The target is single-stranded DNA-binding protein from Enterobacterales: MQHNALVGRLITQPVVAVKDETRYCRFTVAELRKRNNNQTKIEFTAFDAAAKHIADNCLVGDTVSVDFIITNTIYESDGVNHHGYRFQATLVEFVAAGKQRREQESSRAGHGH

The starting design is a 67-residue minibinder: GELKEYEVIFEYPGAEEPLKVTVIKDEEPEIEVKDNKVHVKVPNGVEIYARLAKGMRVIVKVTVTVN

The two are predicted to dock like this:
Amino acid sequence: MQHNALVGRLITQPVVAVKDETRYCRFTVAELRKRNNNQTKIEFTAFDAAAKHIADNCLVGDTVSVDFIITNTIYESDGVNHHGYRFQATLVEFVAAGKQRREQESSRAGHGH
Amino acid sequence: GELKEYEVIFEYPGAEEPLKVTVIKDEEPEIEVKDNKVHVKVPNGVEIYARLAKGMRVIVKVTVTVN
Repeated sequence: MQHNALVGRLITQPVVAVKDETRYCRFTVAELRKRNNNQTKIEFTAFDAAAKHIADNCLVGDTVSVDFIITNTIYESDGVNHHGYRFQATLVEFVAAGKQRREQESSRAGHGH
Repeated sequence: GELKEYEVIFEYPGAEEPLKVTVIKDEEPEIEVKDNKVHVKVPNGVEIYARLAKGMRVIVKVTVTVN
């Protein structure tokens, strides 16, 4: 059983790729709190509906809450096997708008008056 | 023959990390803006998309390798 969550700022724009009916999205979230003068940054992968949701509804700079699971990975690149971890986002929630979103929304609202 | 590789890069103002880079071989990607998104249609049934943002750029780099 795992209980993993991170609240942080999107530091990359989520981009969706669709291949062979598989939808996935990679994005990086930086923890707002620094620890020992370091900021934790985690690259997440979301699949299917979760991938579509974050890509449609979040913009770089936004603060989000990410529920995730950690899985082992083994993959080959350039003839070498690599062992590591994957952080799979299972739920992503919008928390607060970042600067980029506010600037974009201000441009649209200008037509309202 | 020749081998062509295309890299598609999404640049967003305010991003702290390099934007996602996708390598596509042998066919040029098509770019379309619709529904508040940039869509990049790539060969072999791969589609890539991201939300529009003011000042963003989509860059396609091509590398040609002569065999």

The site centres on the target segment from Ile11 to Lys19. The binder's fifth strand pairs with it through backbone hydrogen bonds to Val16 and Val18, and a binder loop bonds to the backbone of Ile11. Nearby, the target offers hydrophobic Leu59 and Val60 and polar Asp56 and Gln100. All structures and outcomes here are computed predictions, not measurements. Each variant is made from, and compared with, the best design so far, called the template.

The first variant combines A15W and K20Y. The predicted consequence is greatly weakened binding. Binder Ala15 lies in a loop and grazes target Ile11 and Val60, while Lys20, in the second strand, makes no steady contact. The variant cannot be placed reliably on the target. Tryptophan may be too bulky for the loop position, although the two replacements cannot be judged separately.

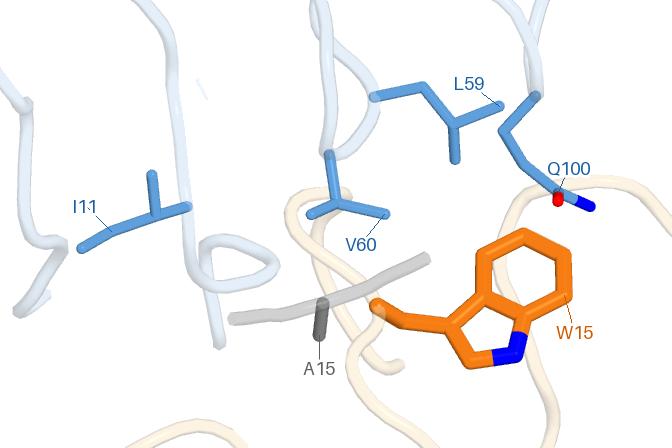
A15W laid onto the template's pose, with the old side chain gray, the new one orange, and target Ile11, Leu59, Val60 and Gln100 blue. These views use one predicted model apiece and draw its polar contacts as dashes; the text goes by what most predictions agree on, which may be fewer bonds.

Against this target, Y12V is predicted to be unfavorable. The binder's loop residue Tyr12 rests against target Gln13 and Val60, and with valine the complex becomes uncertain. A short, branched side chain probably cannot span the surface that the aromatic ring covers.

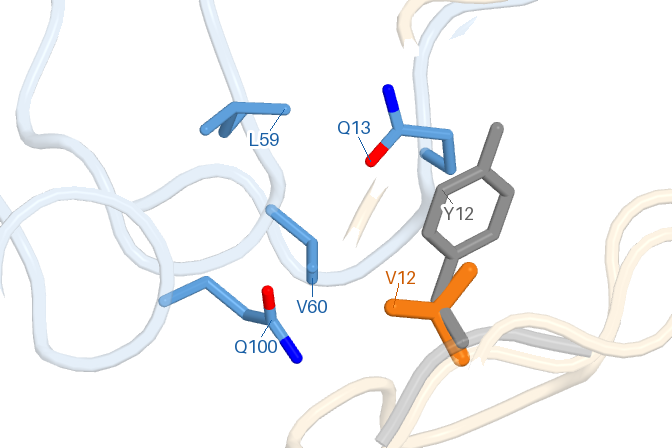
Y12V with target Gln13, Leu59, Val60 and Gln100.

The A50F variant is expected to bind far more weakly than the template. Ala50, in the binder's fifth strand, sets its methyl group against target Val15, and no dependable binding mode emerges with phenylalanine. The likely reason is that closely paired strands leave no room here for a ring.

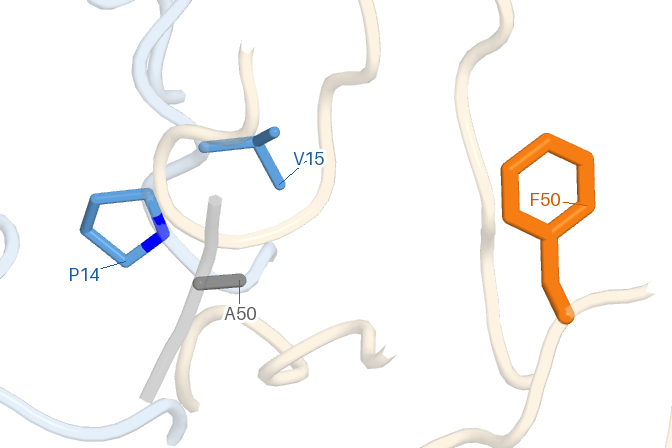
A50F laid onto the template's pose, beside target Pro14 and Val15.

For I48V with A53L, the computed consequence is weakened binding. In the template, fifth-strand Ile48 lies against target Ala17, and loop residue Ala53 against target Leu59 and Gln100. The variant's placement is uncertain. Lost packing at position 48 or crowding at position 53 could each be responsible.

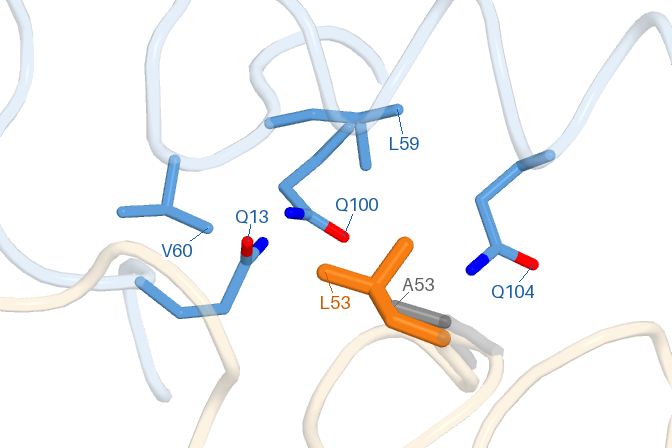
A53L among target Gln13, Leu59, Val60, Gln100 and Gln104.

The replacement L19S is modelled as favorable for binding. Leu19, in the binder's second strand, only brushes target Gln13. Serine forms a hydrogen bond to that residue's backbone and also fits against target Val15. A small hydroxyl-bearing side chain seems to suit the spot because it can satisfy a polar backbone group, which leucine cannot do. This variant becomes the template.

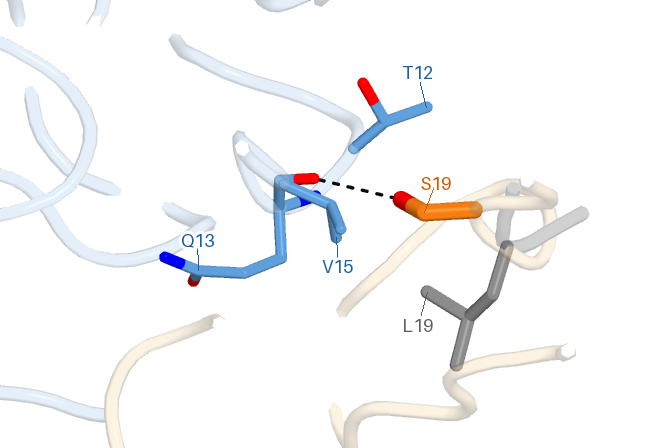
L19S beside target Thr12, Gln13 and Val15.

The variant carrying E32Y and I48L is expected to bind more strongly than the template. Binder position 32, in the third strand, has no steady target contact with either side chain, and Leu48 meets target Ala17 as isoleucine does. Elsewhere, binder Ser19 loses its packing against target Val15, and binder Lys37 no longer lies close to target Lys52. Separating those positive charges may help, but neither replacement can be credited alone. Both are carried forward.

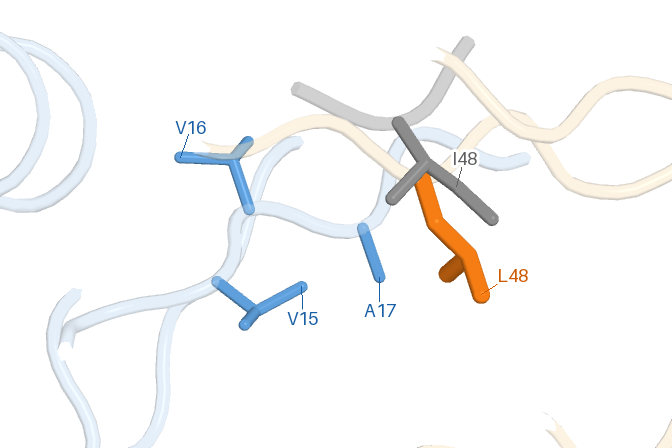
I48L alongside target Val15, Val16 and Ala17.

The predicted consequence of A15T with E47I is much weaker binding. Binder Ala15 lightly touches target Ile11, Thr12 and Val60, whereas threonine makes no lasting contact. In the fifth strand, Ile47 keeps the backbone hydrogen bond that Glu47 makes with target Val18. However, binder Glu16 loses a salt bridge to target Lys41. This suggests a disturbed loop around position 15, without excluding a cost from the isoleucine.

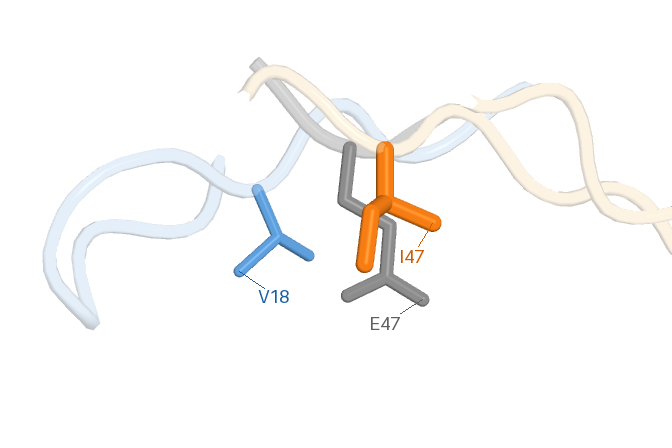
E47I beside target Val18.

A53S has essentially no effect on computed binding. Binder Ala53 sits against target Gln100, and serine forms a hydrogen bond to it instead. Polar groups must give up water to bond with each other, which may explain the even exchange. The template keeps alanine.

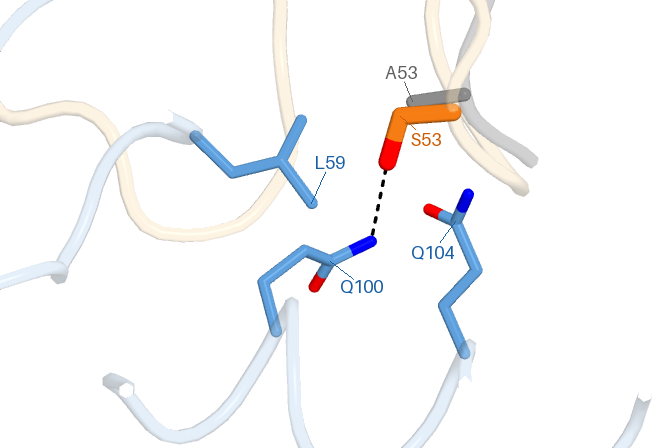
A53S with target Leu59, Gln100 and Gln104.

With E16W and E47M, the binder is expected to hold the target far more weakly than the template does. Binder Glu16 pairs its backbone with target Ile11, packs against that residue and forms the salt bridge to target Lys41, while binder Glu47 pairs with target Val18. No convincing complex is found for the variant. Tryptophan cannot supply the salt bridge, a plausible cost, but methionine's share remains unknown.

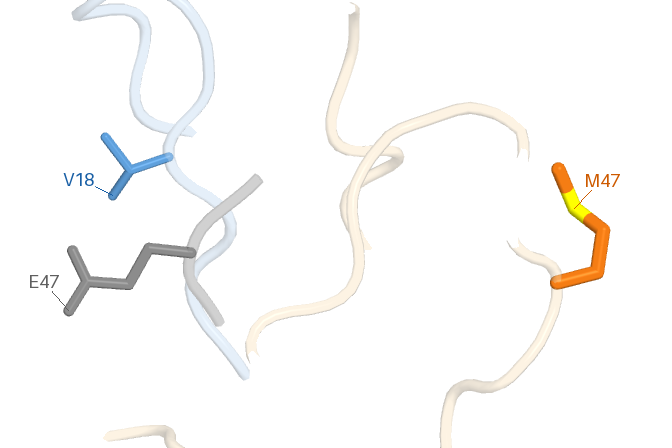
E47M laid onto the template's pose, next to target Val18.

The modelled consequence of P13L is preserved binding. Proline and leucine at this binder loop position both just skim target Val60 and Gln100. The larger hydrophobic side chain apparently finds little more to bury, and it is not retained.

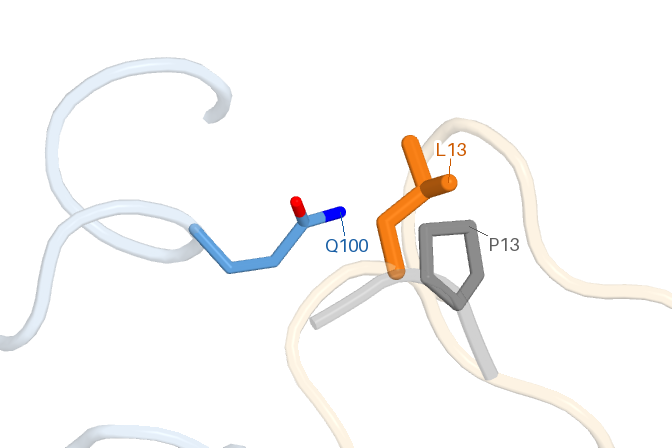
P13L near target Gln100.

K54R is predicted to be neutral toward the target. The binder's loop residue Lys54 makes only glancing contact with target Gln100, whereas arginine forms a hydrogen bond to target Ser107. The positive charge is conserved, and a bond at the tip of so flexible a side chain may be worth little. Lysine stays.

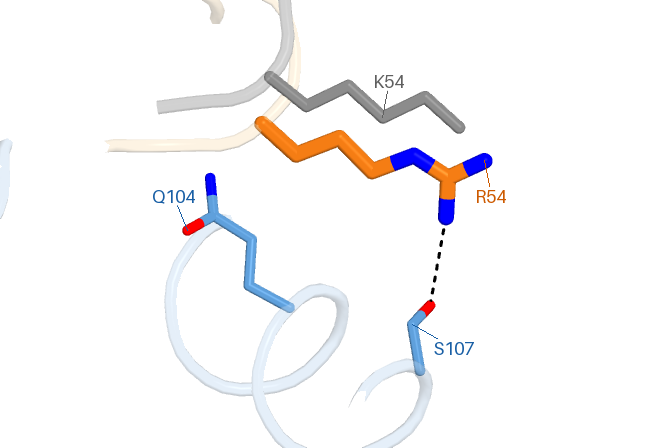
K54R with target Gln104 and Ser107.

The variant pairing A15I with A50L is expected to show much weaker binding than the template. Binder Ala15 lies lightly against target Ile11, Thr12 and Val60, and binder Ala50 packs against target Val15. With both enlarged, the binder has no well-defined position. Crowding at position 50 would agree with A50F, although Ile15 may also contribute.

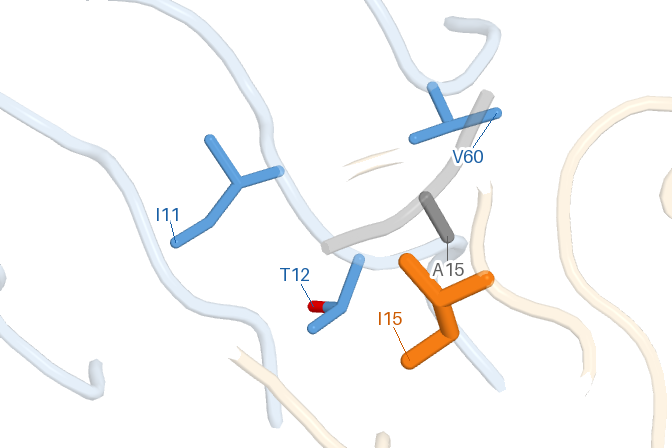
A15I laid onto the template's pose, near target Ile11, Thr12 and Val60.

Together, V46L and L48I leave predicted binding about as it is. Both lie in the binder's fifth strand. Val46 grazes target Ala17 and Val18, and its replacement packs against target Lys19. Meanwhile, position 48 trades firm contact with target Ala17 for light contact along Val15, Val16 and Ala17. A small gain may offset a small loss, or neither may matter much. The template is unchanged.

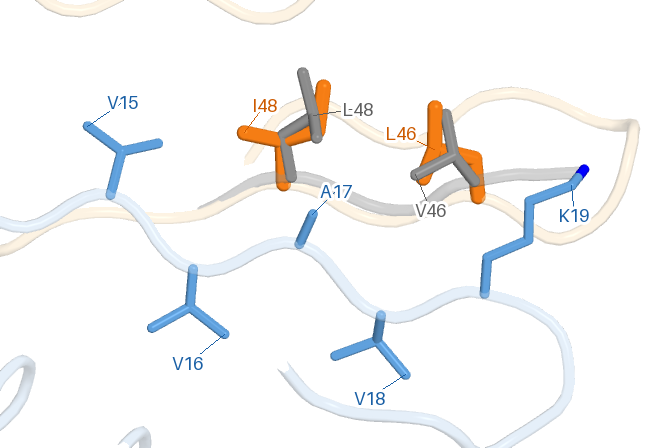
L48I and V46L along the target segment from Val15 to Lys19.

For this interface, F10I is computed to be unfavorable. Phe10, in the binder's first strand, lies against target Val15, and so does isoleucine, so the contacts alone do not explain the result. The broad ring may cover the valine better or give more support to the binder's own fold.

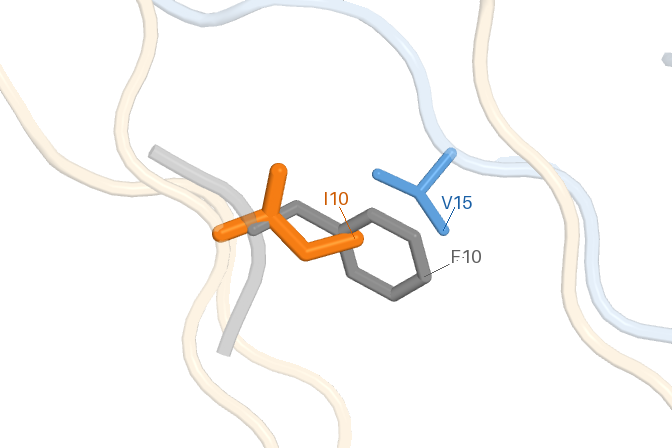
F10I beside target Val15.

The Y49L variant is expected to bind far less well than the template. Binder Tyr49 sits within the paired strand, where its backbone bonds to target Val16 and it packs against both Val16 and Val18. With leucine, no reliable arrangement of the two proteins is found. Hydrophobic character alone appears insufficient, and the reach and flat face of the ring probably matter.

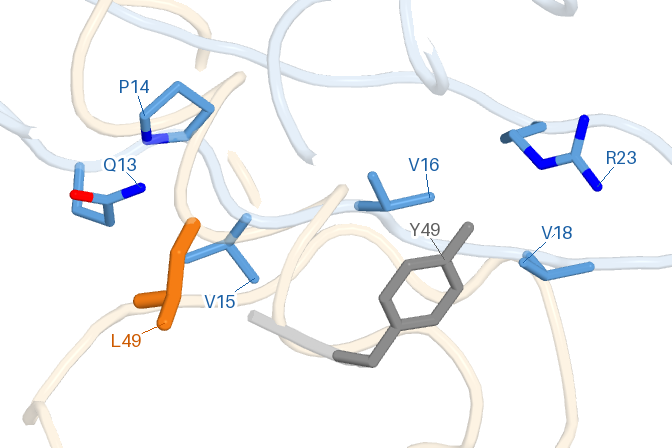
Y49L laid onto the template's pose, with target residues including Val15, Val16, Val18 and Arg23.

The predicted consequence of K25S is strengthened binding. Neither lysine nor serine at this position in the binder's second strand makes steady contact with the target, so the interface offers no direct explanation. An indirect effect on the binder's charge or fold is possible. Ser25 joins the template.

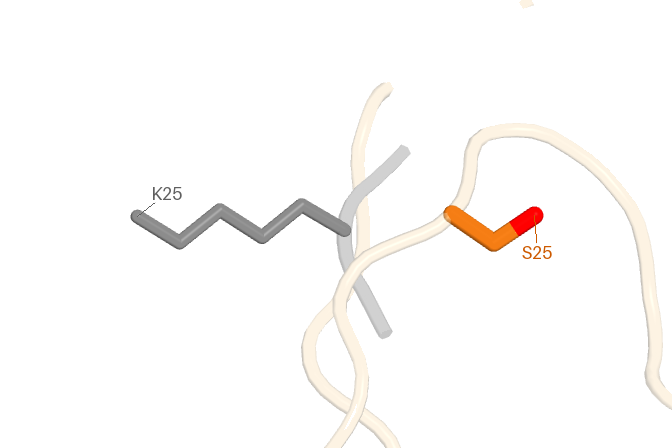
K25S, with no target residue near enough to be drawn.

Y12G is modelled as unfavorable for binding. Binder Tyr12 covers target Gln13 and Val60, while glycine scarcely reaches Gln13. Other contacts shift as well: binder Ala15 settles against target Val60, and binder Ala50 and Met56 against target Gln13. Ala50 leaves target Val15, and the backbone of binder Lys54 loses a hydrogen bond to target Gln100. Taken with Y12V, this suggests that the large ring helps to hold the binder in position.

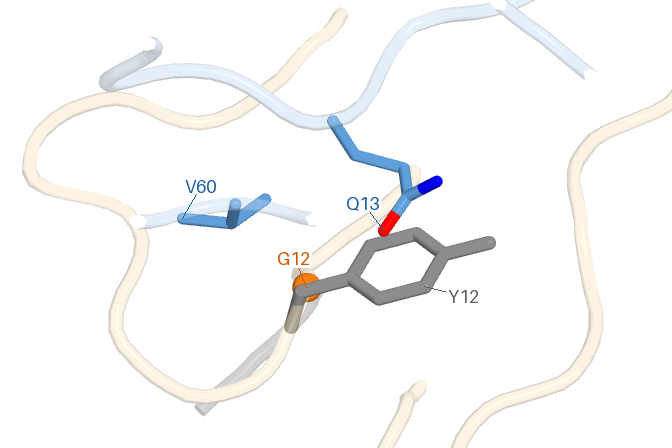
Y12G with target Gln13 and Val60.

The A53P variant is expected to bind on par with the template. Proline keeps alanine's contact with target Leu59 and adds one with Gln104. Binder Arg51 gains packing against target Ala55 and Asp56 but loses its hydrogen bond to the Asp56 backbone. Binder Tyr12 also leaves target Val60, and the bond from binder Lys54 to target Gln100 disappears. These changes seem to balance, and proline is not adopted.

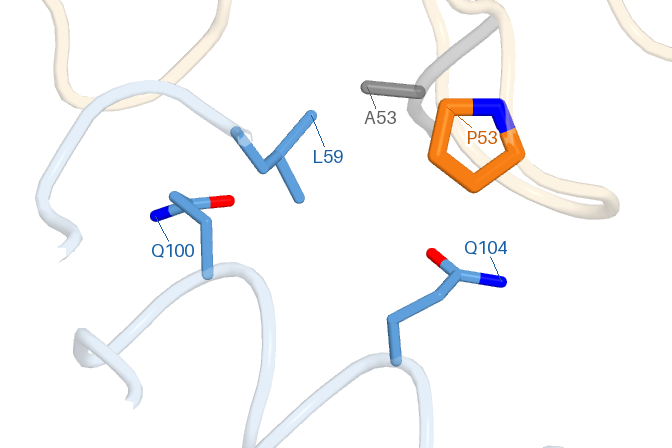
A53P with target Leu59, Gln100 and Gln104.

The best design overall carries L19S, E32Y, I48L and K25S. Its interface is modelled with confidence, and it is predicted to bind far better than the starting design.

Its sequence is: GELKEYEVIFEYPGAEEPSKVTVISDEEPEIYVKDNKVHVKVPNGVELYARLAKGMRVIVKVTVTVN

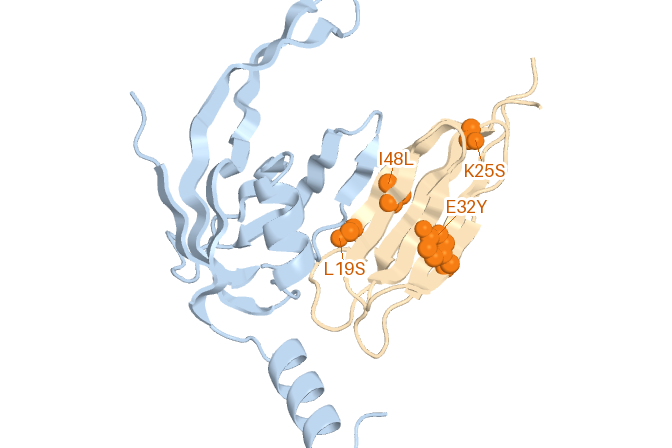
The whole final complex, with the target pale blue, the binder pale orange and the side chains that differ from the start as orange spheres.

For this target, the predictions favor a binder strand that pairs with target Val16 and Val18 through the backbones of positions 49 and 47, with side chains sized to the neighbouring surface. Position 49 is best served by tyrosine, position 50 by a small alanine against target Val15, and position 48 by an aliphatic residue such as leucine against target Ala17. Aromatic rings are also preferred at binder position 10, over target Val15, and at position 12, across target Gln13 and Val60.

Around this core, the favored polar residues are a serine at binder position 19, bonding to the backbone of target Gln13, and a glutamate at position 16, engaging target Ile11 and Lys41, although the glutamate is never replaced alone. Binder Lys37 and Arg51 both engage target Asp56, but their importance is untested. Positions 13, 53 and 54 tolerate some change without predicted gain, and serine is preferred to lysine at position 25, away from the interface.

The predictions argue against adding bulk at binder position 50 and against exchanging the rings at positions 10, 12 and 49 for smaller side chains. Enlarging binder Ala15 or making Glu47 hydrophobic also calls for caution: every such variant is predicted to bind much more weakly, though each carries a second replacement.